Client: Which surface does this 77-residue minibinder cover on its target, the chemotaxis protein CheW from Hyphomicrobiales?

The target is: MSGQYDSENLAGGSSSSDSGGKQLVTIRLGNQMIGLPIEKVHDVFFPSNFTPVPLSAEQIAGVLNLRGRIVTIIDLSIIMGLTAVNEEIGERPAVGVICANESYGLLTDTLGEVVTLGDDLFEPNPVNLDPSWAQLSLGTYRLENELLVVLDIDALIETLLKKEAA

The starting binder is: QNYLGGGLPIIVANFYLNEMGDPGIESREEALEFLEGMTEEDLERKLREIDEKPISEKKKEFRKSMLRSFLEEKQRQ

Predicted starting complex, target first:
Amino acid sequence: MSGQYDSENLAGGSSSSDSGGKQLVTIRLGNQMIGLPIEKVHDVFFPSNFTPVPLSAEQIAGVLNLRGRIVTIIDLSIIMGLTAVNEEIGERPAVGVICANESYGLLTDTLGEVVTLGDDLFEPNPVNLDPSWAQLSLGTYRLENELLVVLDIDALIETLLKKEAA
Amino acid sequence: QNYLGGGLPIIVANFYLNEMGDPGIESREEALEFLEGMTEEDLERKLREIDEKPISEKKKEFRKSMLRSFLEEKQRQ
């Protein structure tokens, strides 16, 4: 019979017996490498024709229709206080997430690969991490030449929604 | 089951619909069916088609990476 590993673990997809690590979609904002927990990511795309929303907060880049679903495009660089990239519309990738039944596209500078990182490489936020980053970080992975910060997507969206309601 | 936890197959299927533009593949189910049935020969054909598209090298490499990742994940299990 298929074990706990293969057929009966449809909800998780990747049981603990797979690679034994955390899967992350990697992105880059400026010089900072960021990991998005793969279970929170549903889409990757290059938005090209989104509509600005008048009077919205500046981090709201606009909205678009993605295969019949309205997606709110969020500029992560603005949220994190970084300089906006100087790239043409349609060349900035977005990572699609769903939070509270609403669809969001998180604009990034670049999309990397999906990586699997062992739990032994996971560390708490370093003491010198910018406090704004620290509130949106689930922790970090120390890589050979840089730090990867794991983004707390739920906290990010919650912060955004509080600012809109205020 | 489409939104019960994210995962590489769902991401690649949705990416395929968002960006690849294949006639006759218009649903996630159709994209998954194609991707699940994709052989190494099918992959090589798609990689060549991607190289010929009038899109940036950044987009070409990302499309290729996504297709390769799907096949690798399928072969792992």

Consultant: It covers mostly strands and loops, including the target's hydrophobic Ile38, Val44, Phe46, Leu111 and Val114 and its charged Asp43 and Arg67. Binder helices 1 and 4 supply most of the contact. All structures and binding outcomes here are computed, not measured.

Client: The starting binder is our first reference. Is the effect of its helix 1 mutation Gly7Pro on affinity positive, negative, or null?

Consultant: Null, or nearly so, as predicted. Proline rests against target Ile38, which glycine only grazes, but the binder shifts with no clear gain. The reference stays.

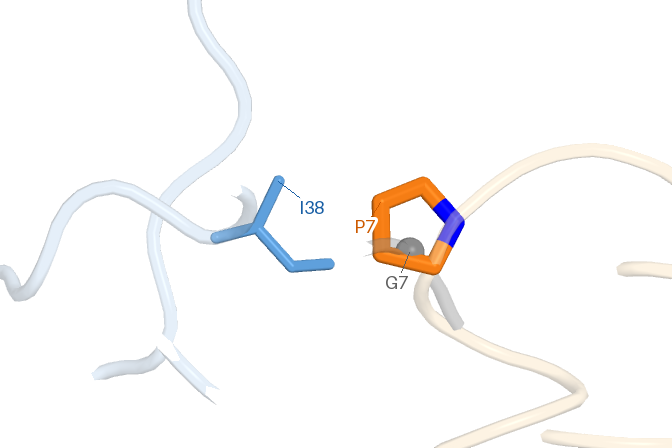
Gly7Pro beside target Ile38, with the old side chain gray, the new one orange and target residues blue. Each close-up shows one of several predicted models, with close polar atoms joined by dashes; the text counts only contacts that most of the models share.

Client: Is binding diminished in Ile11Lys + Glu19Ile + Phe62Gln?

Consultant: Yes, predicted binding falls sharply, and no reliable placement emerges. In the reference, binder Ile11 meets target Ile38, Val41 and Val44, binder Glu19 hydrogen-bonds to target Phe46, and binder Phe62 covers target Val44, Phe46 and Leu111. Polar groups may suit those greasy patches poorly, but no single mutation can be blamed.

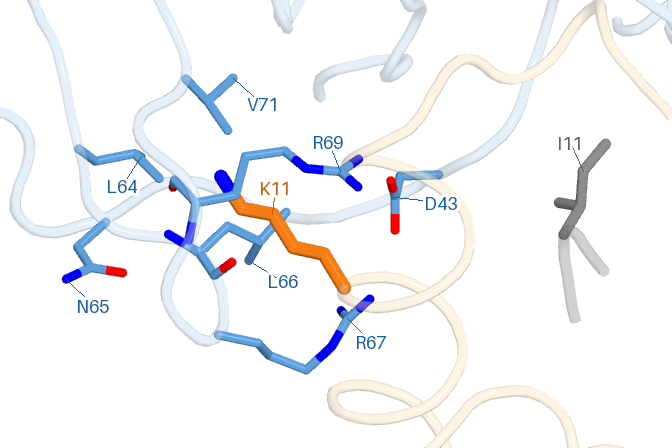
Ile11Lys laid onto the reference pose, with target Asp43, Leu66 and Arg67.

Client: Which binds more tightly, Gln1Asn + Ile11Leu + Glu72Lys or the reference?

Consultant: The variant is predicted to, and becomes the reference. Binder Leu11 keeps isoleucine's partners and adds target His42 and Asp43 as the pose shifts. Binder residue 1 stays clear, while Lys72 in helix 4 just brushes target Glu113. Leucine is a plausible contributor, though it isn't isolated.

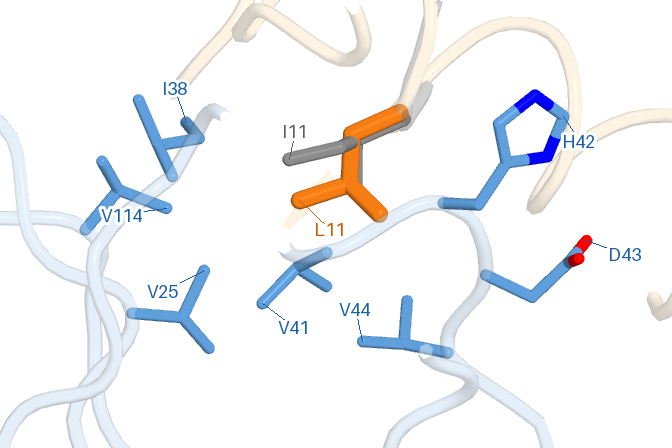
Ile11Leu among target Ile38, Val41, His42, Asp43 and Val44.

Client: On this background, is Gly7Pro positive, negative, or null?

Consultant: Positive for predicted affinity, and it is carried forward. Proline again firms up contact with target Ile38. The same mutation made little difference earlier, so its value apparently depends on the surrounding sequence or pose.

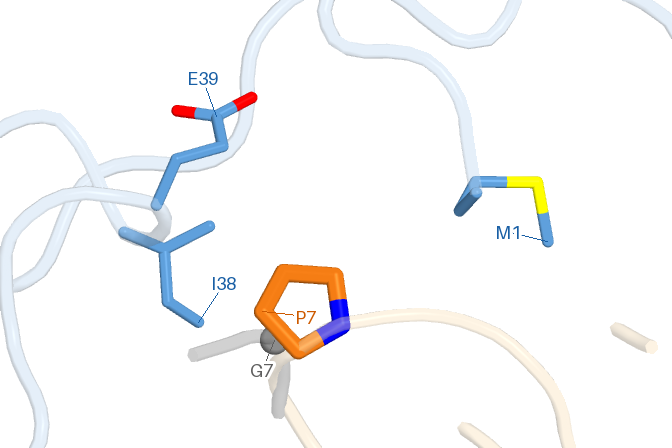
Gly7Pro with target Met1, Ile38 and Glu39.

Client: Does Pro7Gly + Leu43Tyr + Lys72Glu diminish binding?

Consultant: Yes, greatly, in the prediction. Glycine gives up most contact with target Ile38, and binder Glu73 loses its hydrogen bond to target Gln23. Binder positions 43, in helix 3, and 72 have no lasting target contact before or after, though they could matter indirectly.

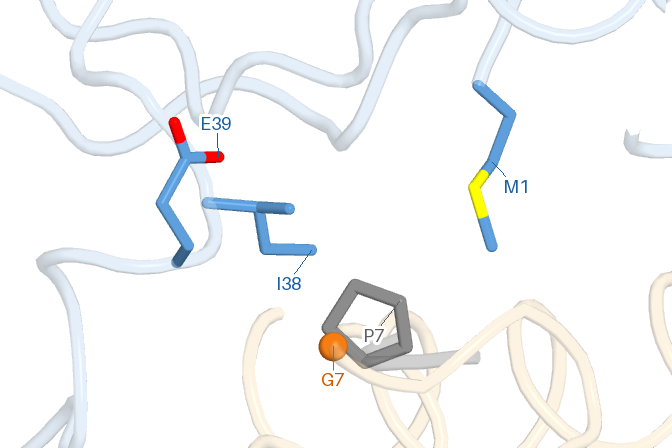
Pro7Gly near target Met1, Ile38 and Glu39.

Client: Compare Glu19Leu with the reference: which holds tighter?

Consultant: The reference, by a wide predicted margin. Its Glu19, in helix 1, lies against target Phe45 and Phe46 and hydrogen-bonds to the latter's backbone. Leucine keeps only the Phe46 packing, suggesting that hydrophobicity alone is insufficient even beside aromatic rings.

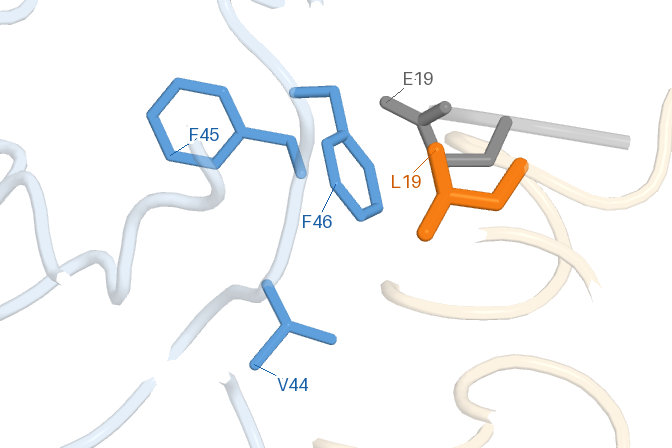
Glu19Leu with target Val44, Phe45 and Phe46.

Client: Does Leu8Ala raise affinity, lower it, or neither?

Consultant: It lowers computed affinity steeply. Leu8 in helix 1 spans target Ile38 and Val114, whereas alanine hardly reaches Ile38. Binder Leu11 loses that residue too, so the longer side chain probably supports a shared hydrophobic cluster.

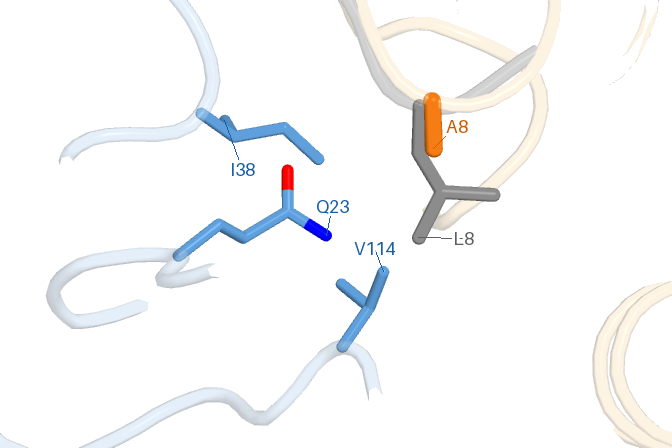
Leu8Ala with target Gln23, Ile38 and Val114.

Client: Is binding weakened by Leu17Asn?

Consultant: Yes, it is modelled as weaker. Both side chains lean from helix 1 onto target Arg67, and the variant adds a backbone hydrogen bond there. However, binder Asn18 loses its packing against target Phe45, which may outweigh the new bond.

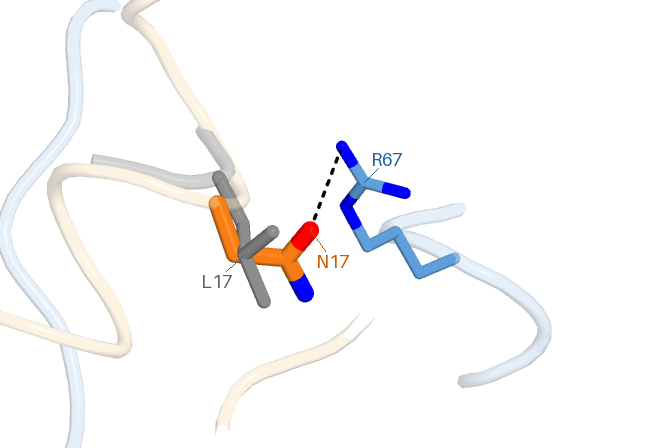
Leu17Asn beside target Arg67.

Client: Which binds better, Leu17Arg or the reference?

Consultant: The reference is expected to, by far. The variant has no dependable pose. Replacing leucine with a positive charge beside target Arg67 plausibly causes repulsion.

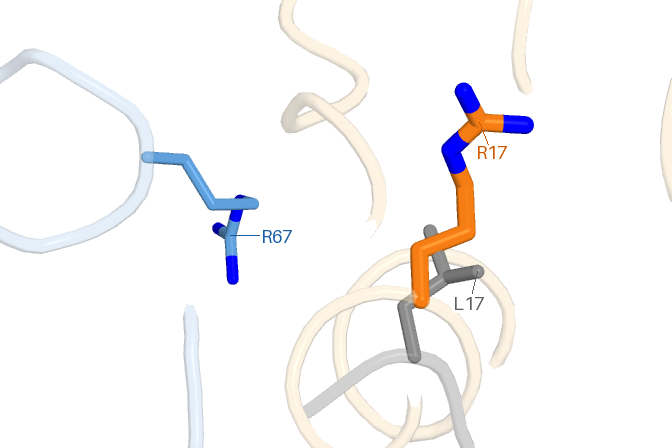
Leu17Arg beside target Arg67.

Client: Is the effect of Pro7Ile positive, negative, or null?

Consultant: Negative, by prediction. Isoleucine retains target Ile38 and also reaches Glu39, so the contacts don't explain the loss. Proline's rigidity may help early in helix 1.

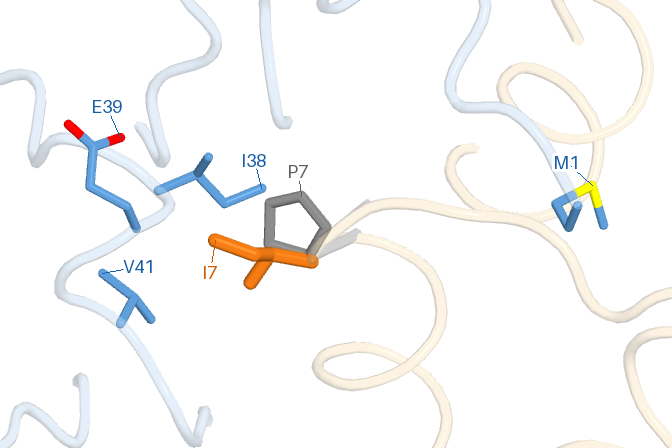
Pro7Ile with target Ile38, Glu39 and Val41.

Client: Is binding diminished in Phe62Ala?

Consultant: No; predicted binding is enhanced, and this design becomes the reference. In helix 4, alanine keeps target Phe46 but relinquishes Val44 and Leu111. Meanwhile, binder Ser65 gains a hydrogen bond to the backbone of target Leu111 and packing against Gly112 and Glu113. Removing the ring may let the helix settle along that strand.

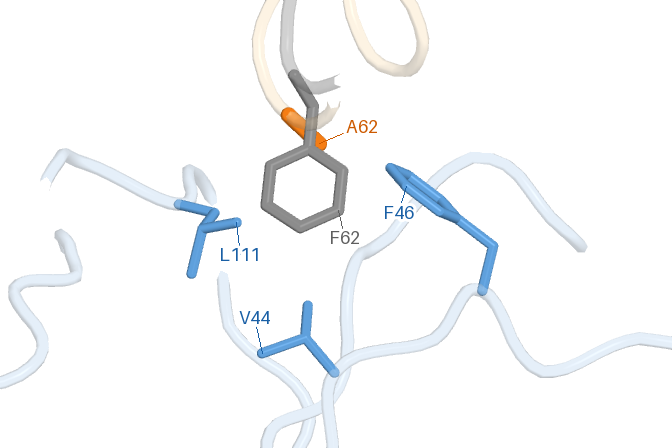
Phe62Ala with target Val44, Phe46 and Leu111.

Client: Compare Pro7Val + Phe15Tyr + Lys72Arg with that reference: which is tighter?

Consultant: The reference, as modelled. Valine lacks proline's steady contact with target Ile38. Tyrosine in helix 1 still meets target Val44, and arginine keeps the salt bridge to target Glu113 while adding a hydrogen bond to the Val114 backbone. Losing proline would fit earlier designs, but these effects aren't separated.

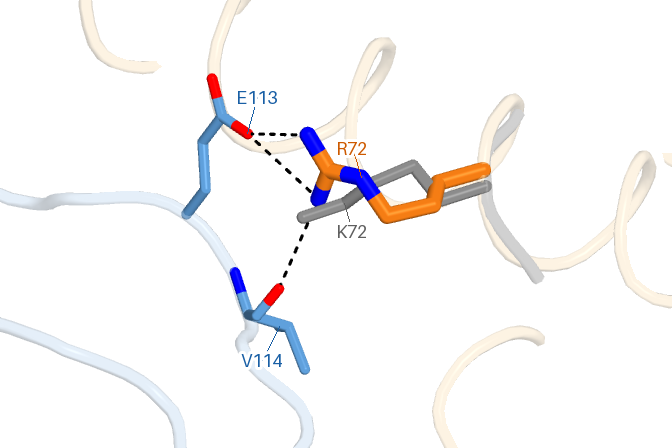
Lys72Arg with target Glu113 and Val114.

Client: Does Glu19Tyr help, hurt, or leave affinity alone?

Consultant: It hurts predicted affinity. Tyrosine preserves glutamate's contacts with target Phe45 and Phe46, hydrogen bond included. Some contacts form elsewhere, but binder Leu11, Asn14 and Leu17 lose their links to target Ile38, His42 and Arg67, respectively. The bulky ring may disturb how helix 1 sits.

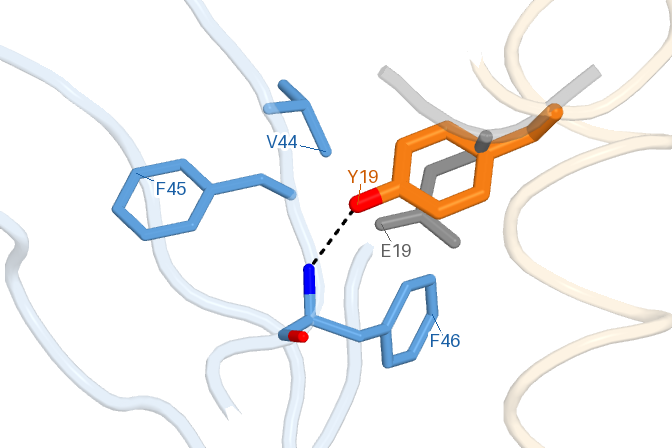
Glu19Tyr with target Val44, Phe45 and Phe46.

Client: Is binding reduced with Leu11His + Lys59Gly + Glu61Val?

Consultant: Yes, the computed drop is large. Histidine reaches target Val25 and Val44 in place of His42 and Asp43, the pose moves, and binder Pro7 and Leu8 lose their hydrophobic partners. In helix 4, glycine nearly abandons lysine's contact with target Phe46, while position 61 remains unengaged. The responsibility could be shared.

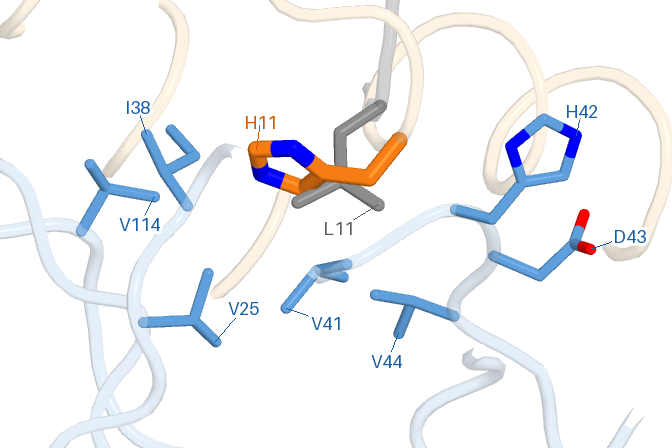
Leu11His among target Val25, Ile38, Val41 and Val44.

Client: Which holds the target better, Leu8Met + Asn18Lys + Met66Glu or the reference?

Consultant: The reference is strongly favored in the prediction, and the variant cannot be placed with confidence. Binder Asn18 normally hydrogen-bonds to target Asp43, Arg67 and the Val44 backbone, a network lysine is unlikely to reproduce. The other mutations alter the binder's Leu8 anchor and put charge where helix 4 meets target Leu111, so the cause is unresolved.

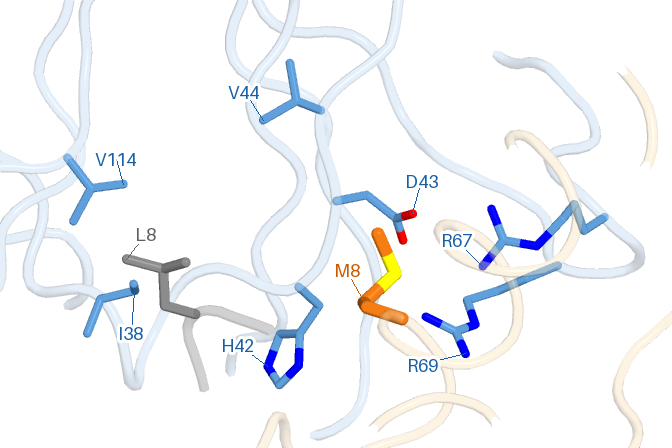
Leu8Met laid onto the reference pose, with target Ile38, Val44 and Val114.

Client: Is Phe15Tyr + Glu19Lys + Lys59Asn positive, negative, or null?

Consultant: Strongly negative, as computed, with no trustworthy pose to inspect. The original side chains cover target Val44, Phe45 and Phe46. Charge reversal at the binder's sensitive position 19 is a suspect, but isn't tested alone.

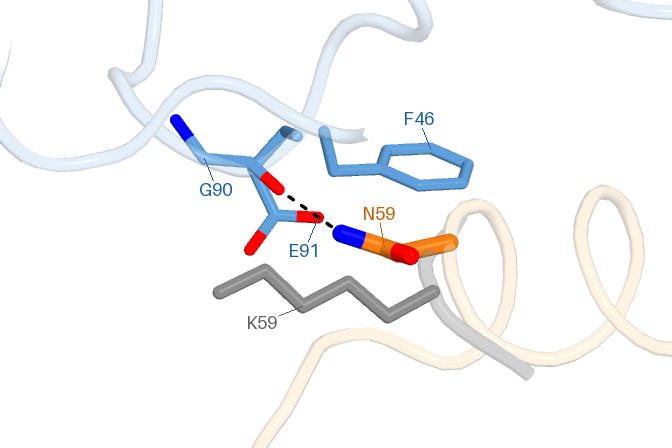
Lys59Asn with target Phe46, Gly90 and Glu91.

Client: Does binding decline with Pro7Leu + Asn18Glu + Glu19Ile?

Consultant: Yes, it is predicted to. Leucine touches target Ile38 and Glu39, but glutamate trades asparagine's network for a salt bridge to target Arg67, and isoleucine keeps only target Phe45. The lost hydrogen bonds to the target backbone may matter most.

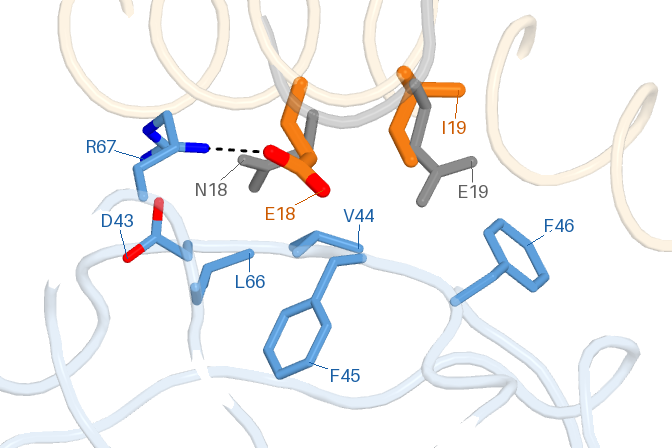
Asn18Glu + Glu19Ile with target Asp43, Val44, Phe45, Phe46 and Arg67.

Client: Compare Ser65Ala with the reference: which binds more tightly?

Consultant: Neither; their predicted binding looks equivalent, so serine stays. Alanine drops the hydrogen bond from helix 4 to target Leu111 but still sits against Gly112 and Glu113. That bond may be dispensable, or offset by new packing between binder Ala62 and target Leu111.

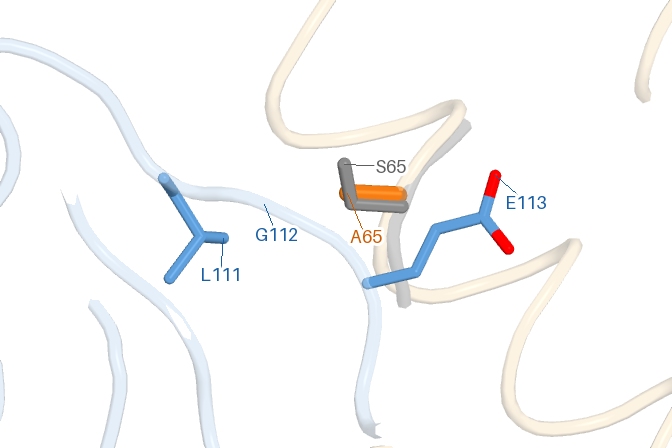
Ser65Ala with target Leu111, Gly112 and Glu113.

Client: Which design is best overall?

Consultant: The one carrying Gln1Asn + Gly7Pro + Ile11Leu + Phe62Ala + Glu72Lys. It is predicted to bind far better than the start, with a confidently modelled interface.

Its sequence is: NNYLGGPLPILVANFYLNEMGDPGIESREEALEFLEGMTEEDLERKLREIDEKPISEKKKEARKSMLRSFLKEKQRQ

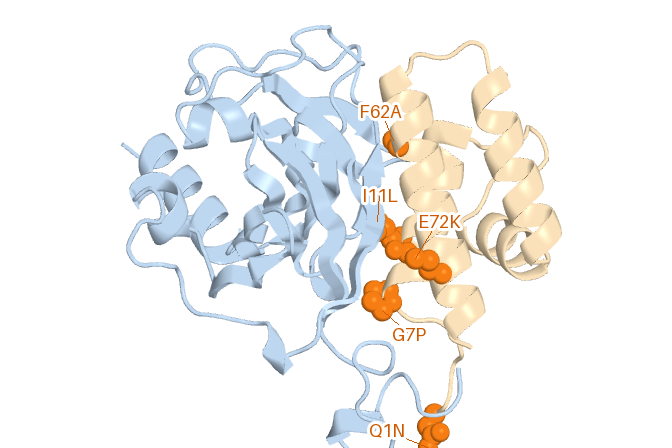
The final complex, with the target pale blue, the binder pale orange and side chains that differ from the start as orange spheres.

Client: What does this target want from a binder?

Consultant: In helix 1, the predictions favor Pro7, Leu8 and Leu11 clustered around target Ile38, with Phe15 on target Val44 and Leu17 along target Arg67. They also favor the binder's polar Asn18 and Glu19, which hydrogen-bond to the target backbone at Val44 and Phe46.

In helix 4, they prefer small Ala62 to phenylalanine and accept serine or alanine at 65. Binder Arg68 and Lys72 pair with target Glu113, though their individual worth is untested.

They argue against shrinking binder Leu8, putting arginine or asparagine at 17, swapping Pro7 for isoleucine, or replacing Glu19 with leucine or tyrosine. Polar residues at binder position 11 and charged ones at 18 also look risky, although that evidence comes only from combined mutations.